# Changing an antibody's interface with ThiD

The target is hydroxymethylpyrimidine phosphate kinase ThiD from Bacillales, possibly a single domain of it: MSLKKVLTIAGSDTSGGAGIQADLKTFQELGVYGMTALTTVVTMDPKNHWHHEVFPQPVELVEKQLETILSVGIDAMKTGMLGTVEIIELSARKIDEHKLDRVVIDCNGM

The starting binder is an antibody Fv with heavy and light variable domains: VH: QVQLLESGAVLARPGTSVKISCKASGFKITHSIIHWVKQRPGQGLEWIGGNLVALRLYMYDPKFQGRVTITADTSTSTVFMELSSLRSEDTAVYYCARFSILEKDYWGQGTLVTVSS VL: DIQMTQSPSSLSASVGDRVTITCKASQDGYYQLSWYQQKPEKAPKSLIYYTYRLRDGVPSRFSGSGSGTDYTLTISSLQPEDFATYYCLQYFYFPLTFGGGTKVEIK

A model of the two together, with the target as the first chain:
């Protein structure tokens, strides 16, 4: 029985409750091999009412992560927080180029 | 050859709605962001919103939120923008466009909407 | 939302002049800034993307520069066909925002 490989393109939720952290926990519970393409880092400032700050990654770094993962091959993917317009466009282009058809979109759409 | 073709000019009364079509040829709209841009006579360019079907993204400028609805029909390669509760300041040319750094820049010819009382 | 302040709103210039147009963003856009040219009754035309990259077919007298929040479009030697309105566009985050425009008129 081959291990299923799953991609999440999403942000890092530093608090651990969402983002790639939640995705990896879910993948582990489902017995699938999770891989992540990190789009953003999100922090909460404890000195400013837990204000969220979003630190997007350069699109070239996101692309290199996707190249690594897609070269291995995946069985399914989902998207989470994509961050910038350029990362959103990159994600759609990779889905088209690799003919990915098992794609789940997070209902928050970011 | 890539082309965006918009529906024809519209004369509308205040309080009604208009729905503009943008038919794409030469590419699949599924994986491209299609933008909508407003330009009132003699005024600048104003982004209204856009969509990306592959990621189920529909985005709107807050100034238009609640009055604009963008939809798509991938079987006909057509994107629609509907603007409701029309006012005189909605008199403008409305462009659809694909302007992405990952792809060439393409614009529709523009659709003139005239709102008159 | 990222606000774009474009200046000047208009300018008068002669053929052969060096023209400089600026856009200031309310936050860093990481070079995700483009420049458009629009002539009356025509759709806008993309000149420059990623701050400094020239679109194919755009004459080399057009150049872009900048970083952080400050961006500049330069026309090194203005030609008769360059009399138009110019817009910057930030495309780093949604909603996309245009600058207010700069009308370049013949003196």
């Amino acid at each position: 029985m081959s291990l299923k490989k799953v991609l999440t393109i999403a942000g890092s939720d530093t608090s651990g409750g969402a983002g790639i952290q939640a995705d990896l926990k879910t993948f582990q519970e489902l017995g699938v091999y999770g891989m992540t393409a990190l789009t953003t880092v999100v922090t909460m400032d404890p000195k400013n009412h837990w204000h969220h700050e979003v630190f997007p990654q350069p699109v070239e770094l996101v692309e290199k992560q996707l190249e690594t993962i897609l070269s291995v091959g995946i069985d399914a993917m989902k998207t989470g927080m994509l961050g910038t317009v350029e990362i959103i466009e990159l994600s759609a282009r990779k889905i088209d180029e690799h003919k990915l058809d098992r794609v789940v979109i997070d209902c928050n759409g970011m | 050859q890539v082309q965006l073709l918009e529906s024809g000019a519209v004369l509308a009364r205040p309080g009604t709605s208009v729905k503009i079509s943008c038919k794409a040829s030469g590419f699949k709209i599924t994986h491209s962001i299609i933008h909508w841009v407003k330009q009132r006579p003699g005024q600048g360019l104003e982004w209204i919103g856009g969509n990306l079907v592959a990621l189920r993204l529909y985005m709107y400028d807050p100034k238009f939120q609640g009055r604009v609805t963008i939809t798509a029909d991938t079987s006909t390669s057509t994107v629609f923008m509907e603007l409701s509760s029309l006012r005189s300041e909605d008199t403008a040319v409305y462009y659809c466009a694909r302007f992405s750094i990952l792809e060439k820049d393409y614009w529709g010819q523009g659709t003139l909407v005239t709102v008159s009382s | 939302d990222i606000q774009m302040t474009q200046s000047p709103s208009s300018l008068s210039a002669s053929v052969g002049d060096r023209v400089t147009i600026t856009c200031k963003a309310s936050q860093d856009g990481y070079y995700q800034l483009s420049w458009y040219q629009q002539k009356p009754e025509k759709a806008p035309k993309s000149l420059i993307y990623y701050t400094y990259r020239l679109r194919d077919g755009v004459p080399s007298r057009f150049s872009g520069s900048g970083s952080g929040t400050d961006y500049t479009l330069t026309i090194s030697s203005l030609q008769p066909e360059d009399f138009a309105t110019y817009y910057c566009l930030q495309y780093f985050y949604f909603p996309l925002t245009f600058g207010g425009g700069t009308k370049v008129e013949i003196k």

The site centres on a target helix carrying Val85, Glu86, Ile88, Glu89, Ala92, Arg93 and Asp96. Nearby are the target's Gly83 and Thr84 in a loop, and Pro56 and Ile105 in strands. Residues are numbered sequentially along each chain, not by an antibody convention.

All structures here are computed, and the binding outcomes are judged from those models, not measured. Each round makes one change to the current lead, the best design so far.

## Round 1

Heavy Leu57, in CDR-H2, rests against target Ile88. What happens on changing leucine 57 to phenylalanine?

Prediction: The modelled interface deteriorates sharply, and the antibody cannot be placed reliably. The rigid ring may be too bulky for the space beside target Ile88.

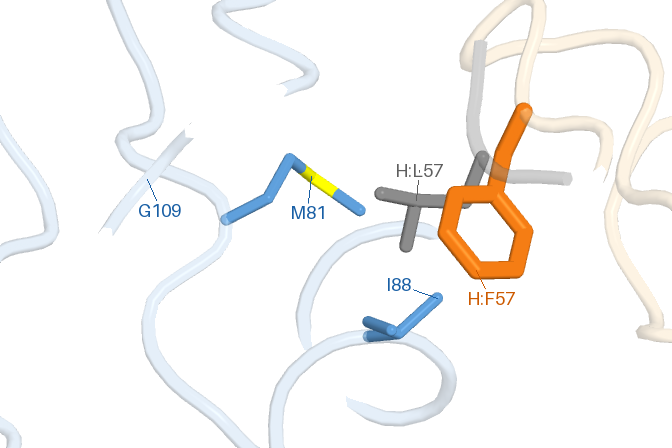
Heavy leucine 57 to phenylalanine near target Met81, Ile88 and Gly109, with the old side chain gray, the new one orange and target residues blue. In every panel, a dashed line is a polar contact in that particular model; a bond that most other predictions lack is treated as absent in the text.

## Round 2

Heavy Ile101, in CDR-H3, lies against target Glu86. How does isoleucine 101 to threonine fare?

Prediction: It ranks better and becomes the current lead. Threonine only grazes target Glu86 and Glu89, but a small side chain with a hydroxyl probably suits these acidic neighbours better than a hydrocarbon does.

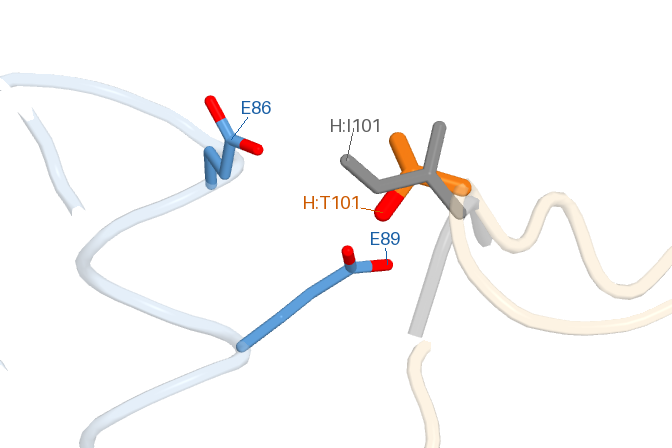
Heavy isoleucine 101 to threonine, with target Glu86 and Glu89.

## Round 3

Light Phe94, in CDR-L3, covers target Val85 and Ile88. What follows from phenylalanine 94 to valine?

Prediction: Computed binding goes down steeply, and no dependable binding arrangement emerges. Valine is hydrophobic too, but probably too short to cover this patch.

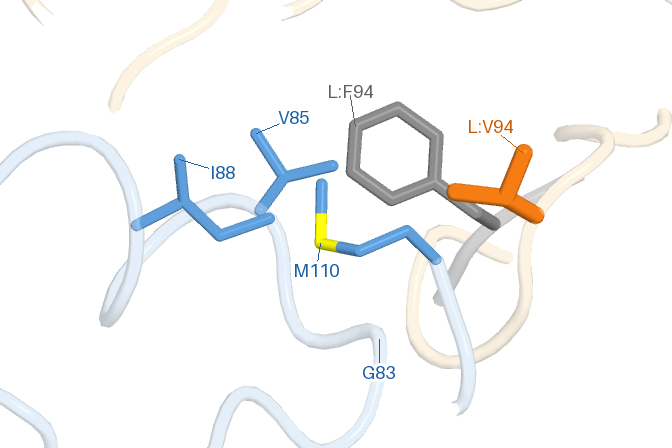
Light phenylalanine 94 to valine, with target Gly83, Val85, Ile88 and Met110.

## Round 4

Heavy Leu52, in CDR-H2, sits against target Ala92. What does leucine 52 to phenylalanine do?

Prediction: The variant scores far below the current lead, with its position on the target unresolved. Alanine lets a partner come close to the helix, which may leave little room for a ring.

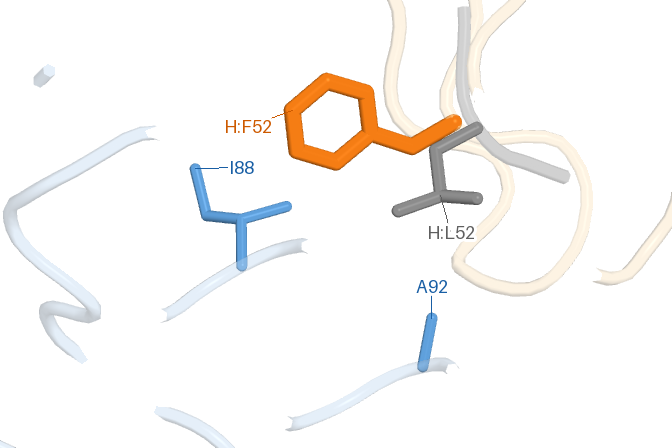
Heavy leucine 52 to phenylalanine, laid onto the earlier design's pose, with target Ile88 and Ala92.

## Round 5

Heavy Leu55, in CDR-H2, touches target Ile88. What is the effect of leucine 55 to aspartate?

Prediction: This is expected to be a much weaker binder. Aspartate makes no lasting contact and the antibody shifts. Heavy Leu52 and Leu57 lose target Ala92 and Ile88, and light Phe92 loses its backbone hydrogen bond to target Val85.

Heavy His31 gains contact with target Arg93 and a hydrogen bond to target Asp96, and heavy Ile33 reaches target Ile88, but these do not compensate. A charge is probably costly to bury against this hydrophobic surface.

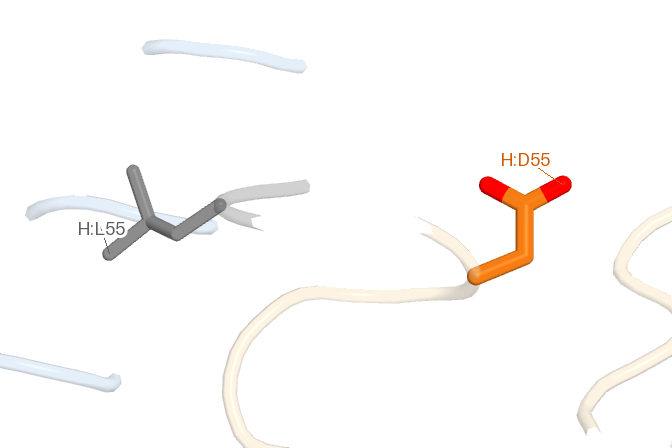
Heavy leucine 55 to aspartate, with the old binder laid onto the new pose and no target residue close enough to draw.

## Round 6

Light Phe94 spans target Val85 and Ile88. How does the design respond to phenylalanine 94 to leucine?

Prediction: It ranks far worse, and the model finds no convincing placement. Leucine is longer than valine, yet neither substitutes, suggesting that the broad, flat ring matters beyond hydrophobicity alone.

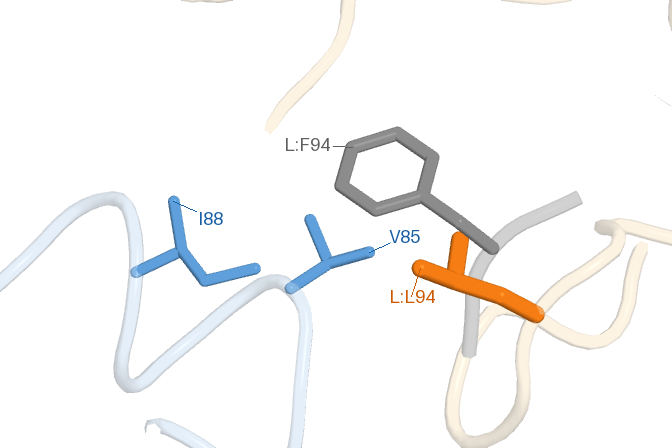
Light phenylalanine 94 to leucine, with target Val85 and Ile88.

## Round 7

Light Tyr30, in CDR-L1, leans on target Pro56. What comes of tyrosine 30 to isoleucine?

Prediction: The modelled interface improves, and this design takes over as the current lead, keeping heavy Thr101. Isoleucine itself has no steady contact with the target. However, light Tyr91 now lies against target Val85 and Glu89 and forms a hydrogen bond to the latter. The benefit may be indirect, with the smaller residue letting CDR-L3 settle against the helix.

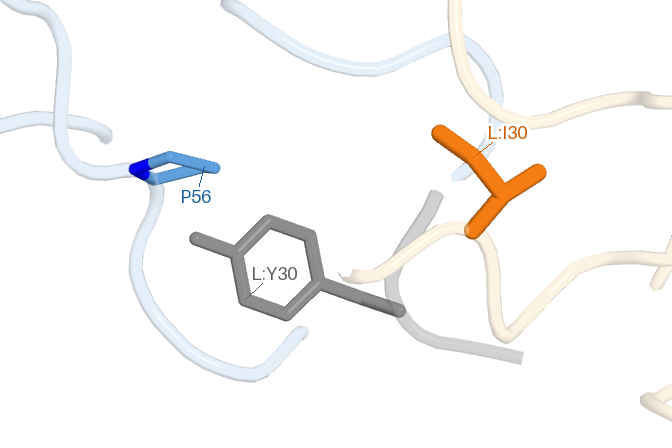
Light tyrosine 30 to isoleucine, with target Pro56.

## Round 8

In the current lead, heavy Leu55 contacts target Ile105. How does leucine 55 to phenylalanine compare?

Prediction: Computed binding is about level, so the change is not kept. The ring reaches target Leu82, Ile88, Ser91, Ala92, Ile95 and Ile105. Heavy His31 also meets target Ala92, and light Tyr93 meets target Pro56. This mostly nonpolar pocket appears to accept a larger hydrophobe, though the contacts do not explain why nothing is gained.

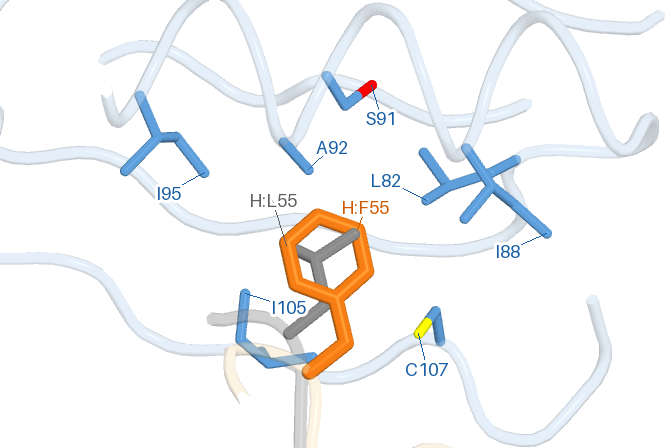
Heavy leucine 55 to phenylalanine, with target Leu82, Ile88, Ser91, Ala92, Ile95, Ile105 and Cys107.

## Round 9

Light Phe94 still lies over target Val85 and Ile88. Where does phenylalanine 94 to tryptophan rank?

Prediction: It scores below the current lead. Tryptophan retains both partners, and heavy Thr101 gains a hydrogen bond to target Glu86. An aromatic face seems to preserve the arrangement where valine and leucine do not, but the larger ring system may fit less neatly.

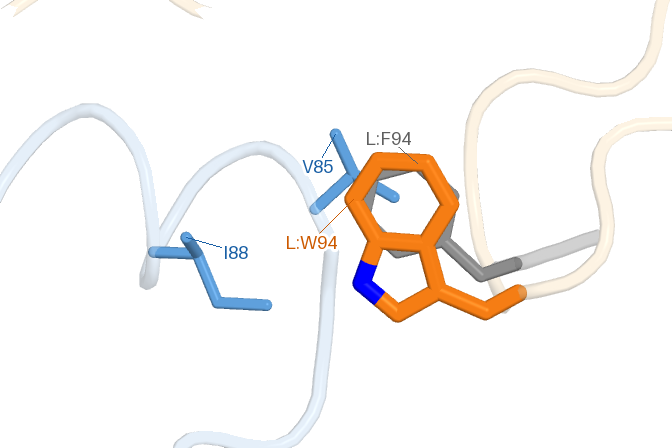
Light phenylalanine 94 to tryptophan, with target Val85 and Ile88.

## Round 10

Heavy Ser100, in CDR-H3, now just brushes target Glu89. What results from serine 100 to histidine?

Prediction: The modelled interface deteriorates badly, leaving the antibody's placement uncertain. Histidine can hydrogen bond to glutamate in principle, but here its ring may crowd the helix or the antibody's own loops.

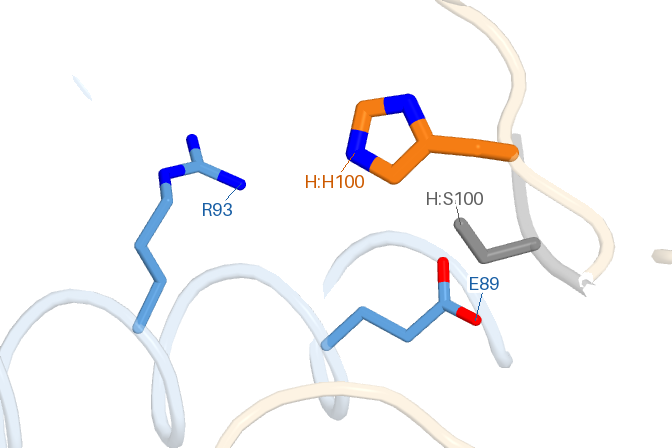
Heavy serine 100 to histidine, with target Glu89 and Arg93.

## Round 11

Light Phe94 contacts target Val85 and Ile88 in a lead that now includes light Ile30. What does phenylalanine 94 to valine do in this setting?

Prediction: Once more it ranks far worse, without a trustworthy model of the complex. The gain from light Ile30 apparently cannot make up for losing the ring.

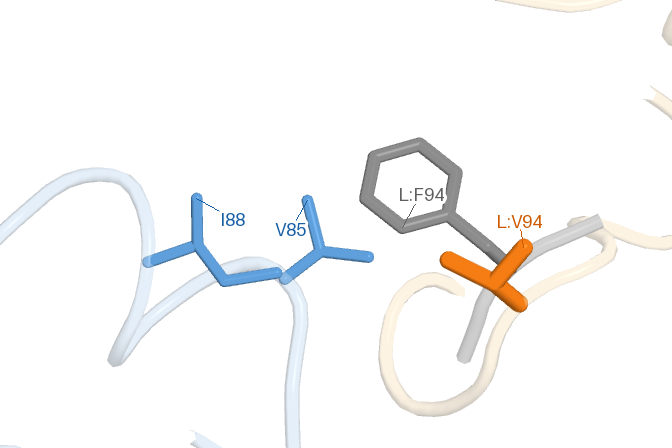
Light phenylalanine 94 to valine, with target Val85 and Ile88.

## Round 12

Light Tyr31, in CDR-L1, makes only glancing contact with target Glu86. What happens with tyrosine 31 to methionine?

Prediction: The ranking is essentially unchanged, and the current lead stays. Methionine finds no consistent partner on the target, so the tyrosine's faint contact probably contributes little.

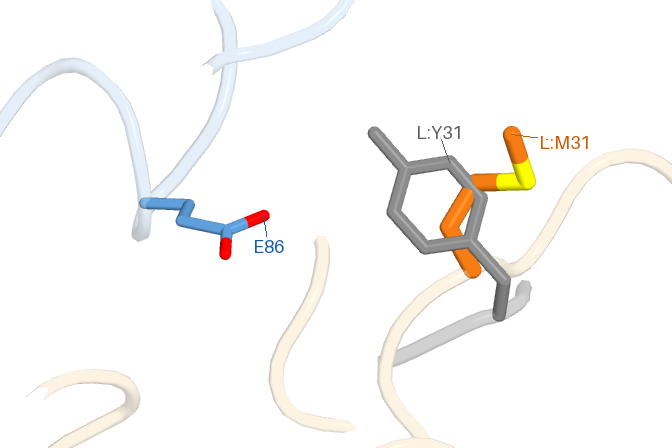
Light tyrosine 31 to methionine, with target Glu86.

## Round 13

Heavy Leu102, in CDR-H3, only skims target Arg93. How does leucine 102 to isoleucine turn out?

Prediction: The two designs score about the same, and leucine remains. Isoleucine sits more fully against target Arg93, heavy Leu57 reaches target Met110, and light Tyr31 hydrogen bonds to target Glu86. These additions bring no clear benefit, and the position seems to tolerate either similarly sized hydrophobe.

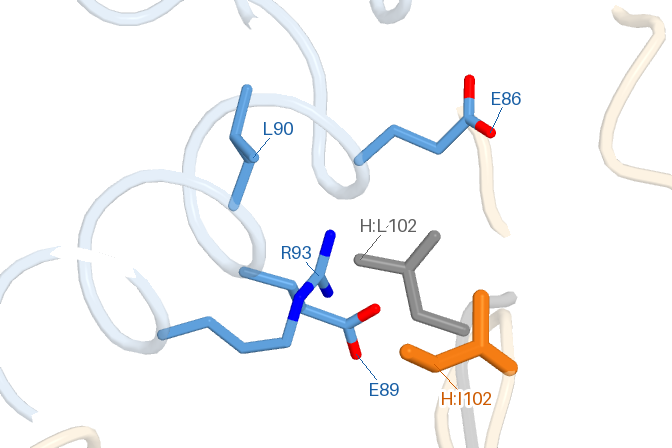
Heavy leucine 102 to isoleucine, with target Glu86, Glu89, Leu90 and Arg93.

## Round 14

Heavy Leu55 rests on target Ile105. What follows from leucine 55 to histidine?

Prediction: A much weaker binder is expected, and the model cannot settle on a placement. Since phenylalanine is tolerated, bulk is an unlikely cause. Together with the aspartate result, this suggests that the pocket disfavors polar side chains.

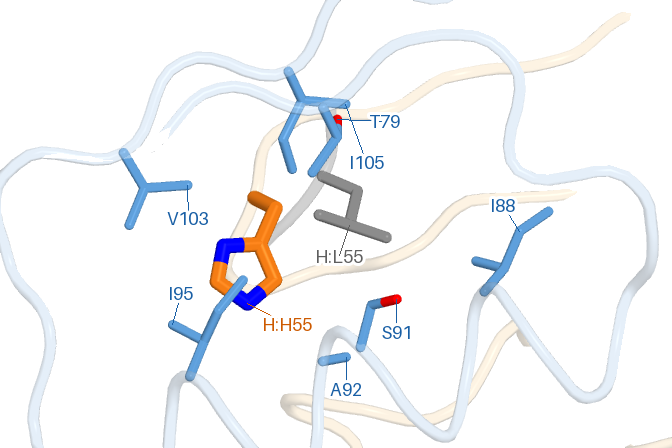
Heavy leucine 55 to histidine, with target Thr79, Ile88, Ser91, Ala92, Ile95, Val103 and Ile105.

## Round 15

Light Tyr91, in CDR-L3, lies against target Val85 and Glu89 and hydrogen bonds to that glutamate. What is the effect of tyrosine 91 to tryptophan?

Prediction: Computed binding drops sharply, with no reliable docked structure. Tryptophan is aromatic and can donate a hydrogen bond, but it is wider and probably cannot put its donor where the hydroxyl sits.

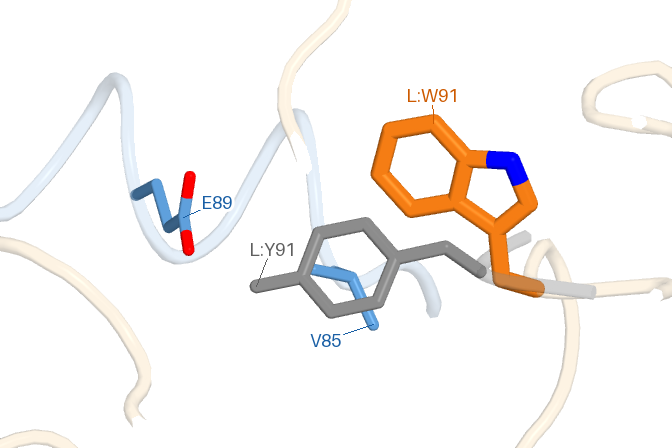
Light tyrosine 91 to tryptophan, with target Val85 and Glu89.

## Round 16

Light Tyr91 offers its ring to target Val85 and its hydroxyl to target Glu89. How does tyrosine 91 to arginine fare?

Prediction: It scores far below the current lead, and how it would sit on the target is unclear. Arginine could pair with glutamate, but charge alone seems insufficient. Both replacements at this position point to a need for tyrosine's particular shape and donor placement.

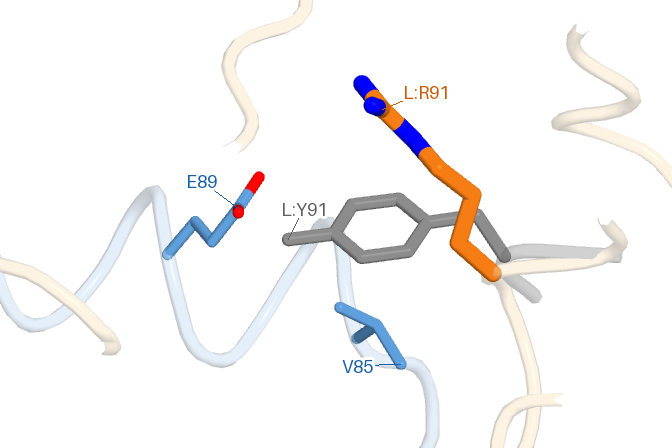
Light tyrosine 91 to arginine, laid onto the earlier design's pose, with target Val85 and Glu89.

## The resulting design

The best design overall comes from round 7 and carries heavy isoleucine 101 to threonine and light tyrosine 30 to isoleucine. It ranks far better than the start, although its predicted interface is only moderately confident.

Its sequence is: VH: QVQLLESGAVLARPGTSVKISCKASGFKITHSIIHWVKQRPGQGLEWIGGNLVALRLYMYDPKFQGRVTITADTSTSTVFMELSSLRSEDTAVYYCARFSTLEKDYWGQGTLVTVSS VL: DIQMTQSPSSLSASVGDRVTITCKASQDGIYQLSWYQQKPEKAPKSLIYYTYRLRDGVPSRFSGSGSGTDYTLTISSLQPEDFATYYCLQYFYFPLTFGGGTKVEIK

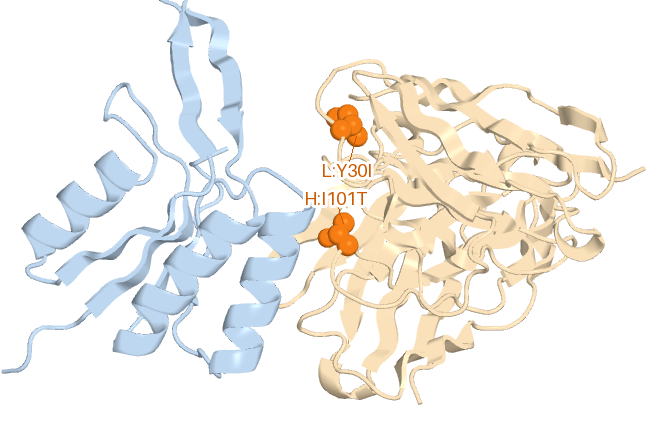
The whole final complex, with the target pale blue, the binder pale orange and side chains that differ from the start as orange spheres.

## What this target wants

The predictions favor closely fitted hydrophobic side chains along target Val85, Ile88 and Ala92. Phenylalanine does best of those tried at light 94, and leucine beats phenylalanine at heavy 52 and 57. Heavy 55, near target Ile105, accepts leucine or phenylalanine.

Around target Glu86 and Glu89, the models favor neutral polar partners. In the final model, light Tyr91 and heavy Thr101 hydrogen bond to target Glu89, and light Gln32 to target Glu86. Serine is preferred to histidine at heavy 100. Light Phe92 and Tyr93 lie along the target loop at Thr84, with the former making a backbone hydrogen bond to target Val85, though neither position is varied here.

At the edges, isoleucine is favored over tyrosine at light 30, while light 31 and heavy 102 tolerate the changes tried. The predictions argue against polar or charged residues at heavy 55, extra bulk at heavy 52, 57 and 100, and replacing light Tyr91 or Phe94. Added contacts alone do not guarantee better computed binding.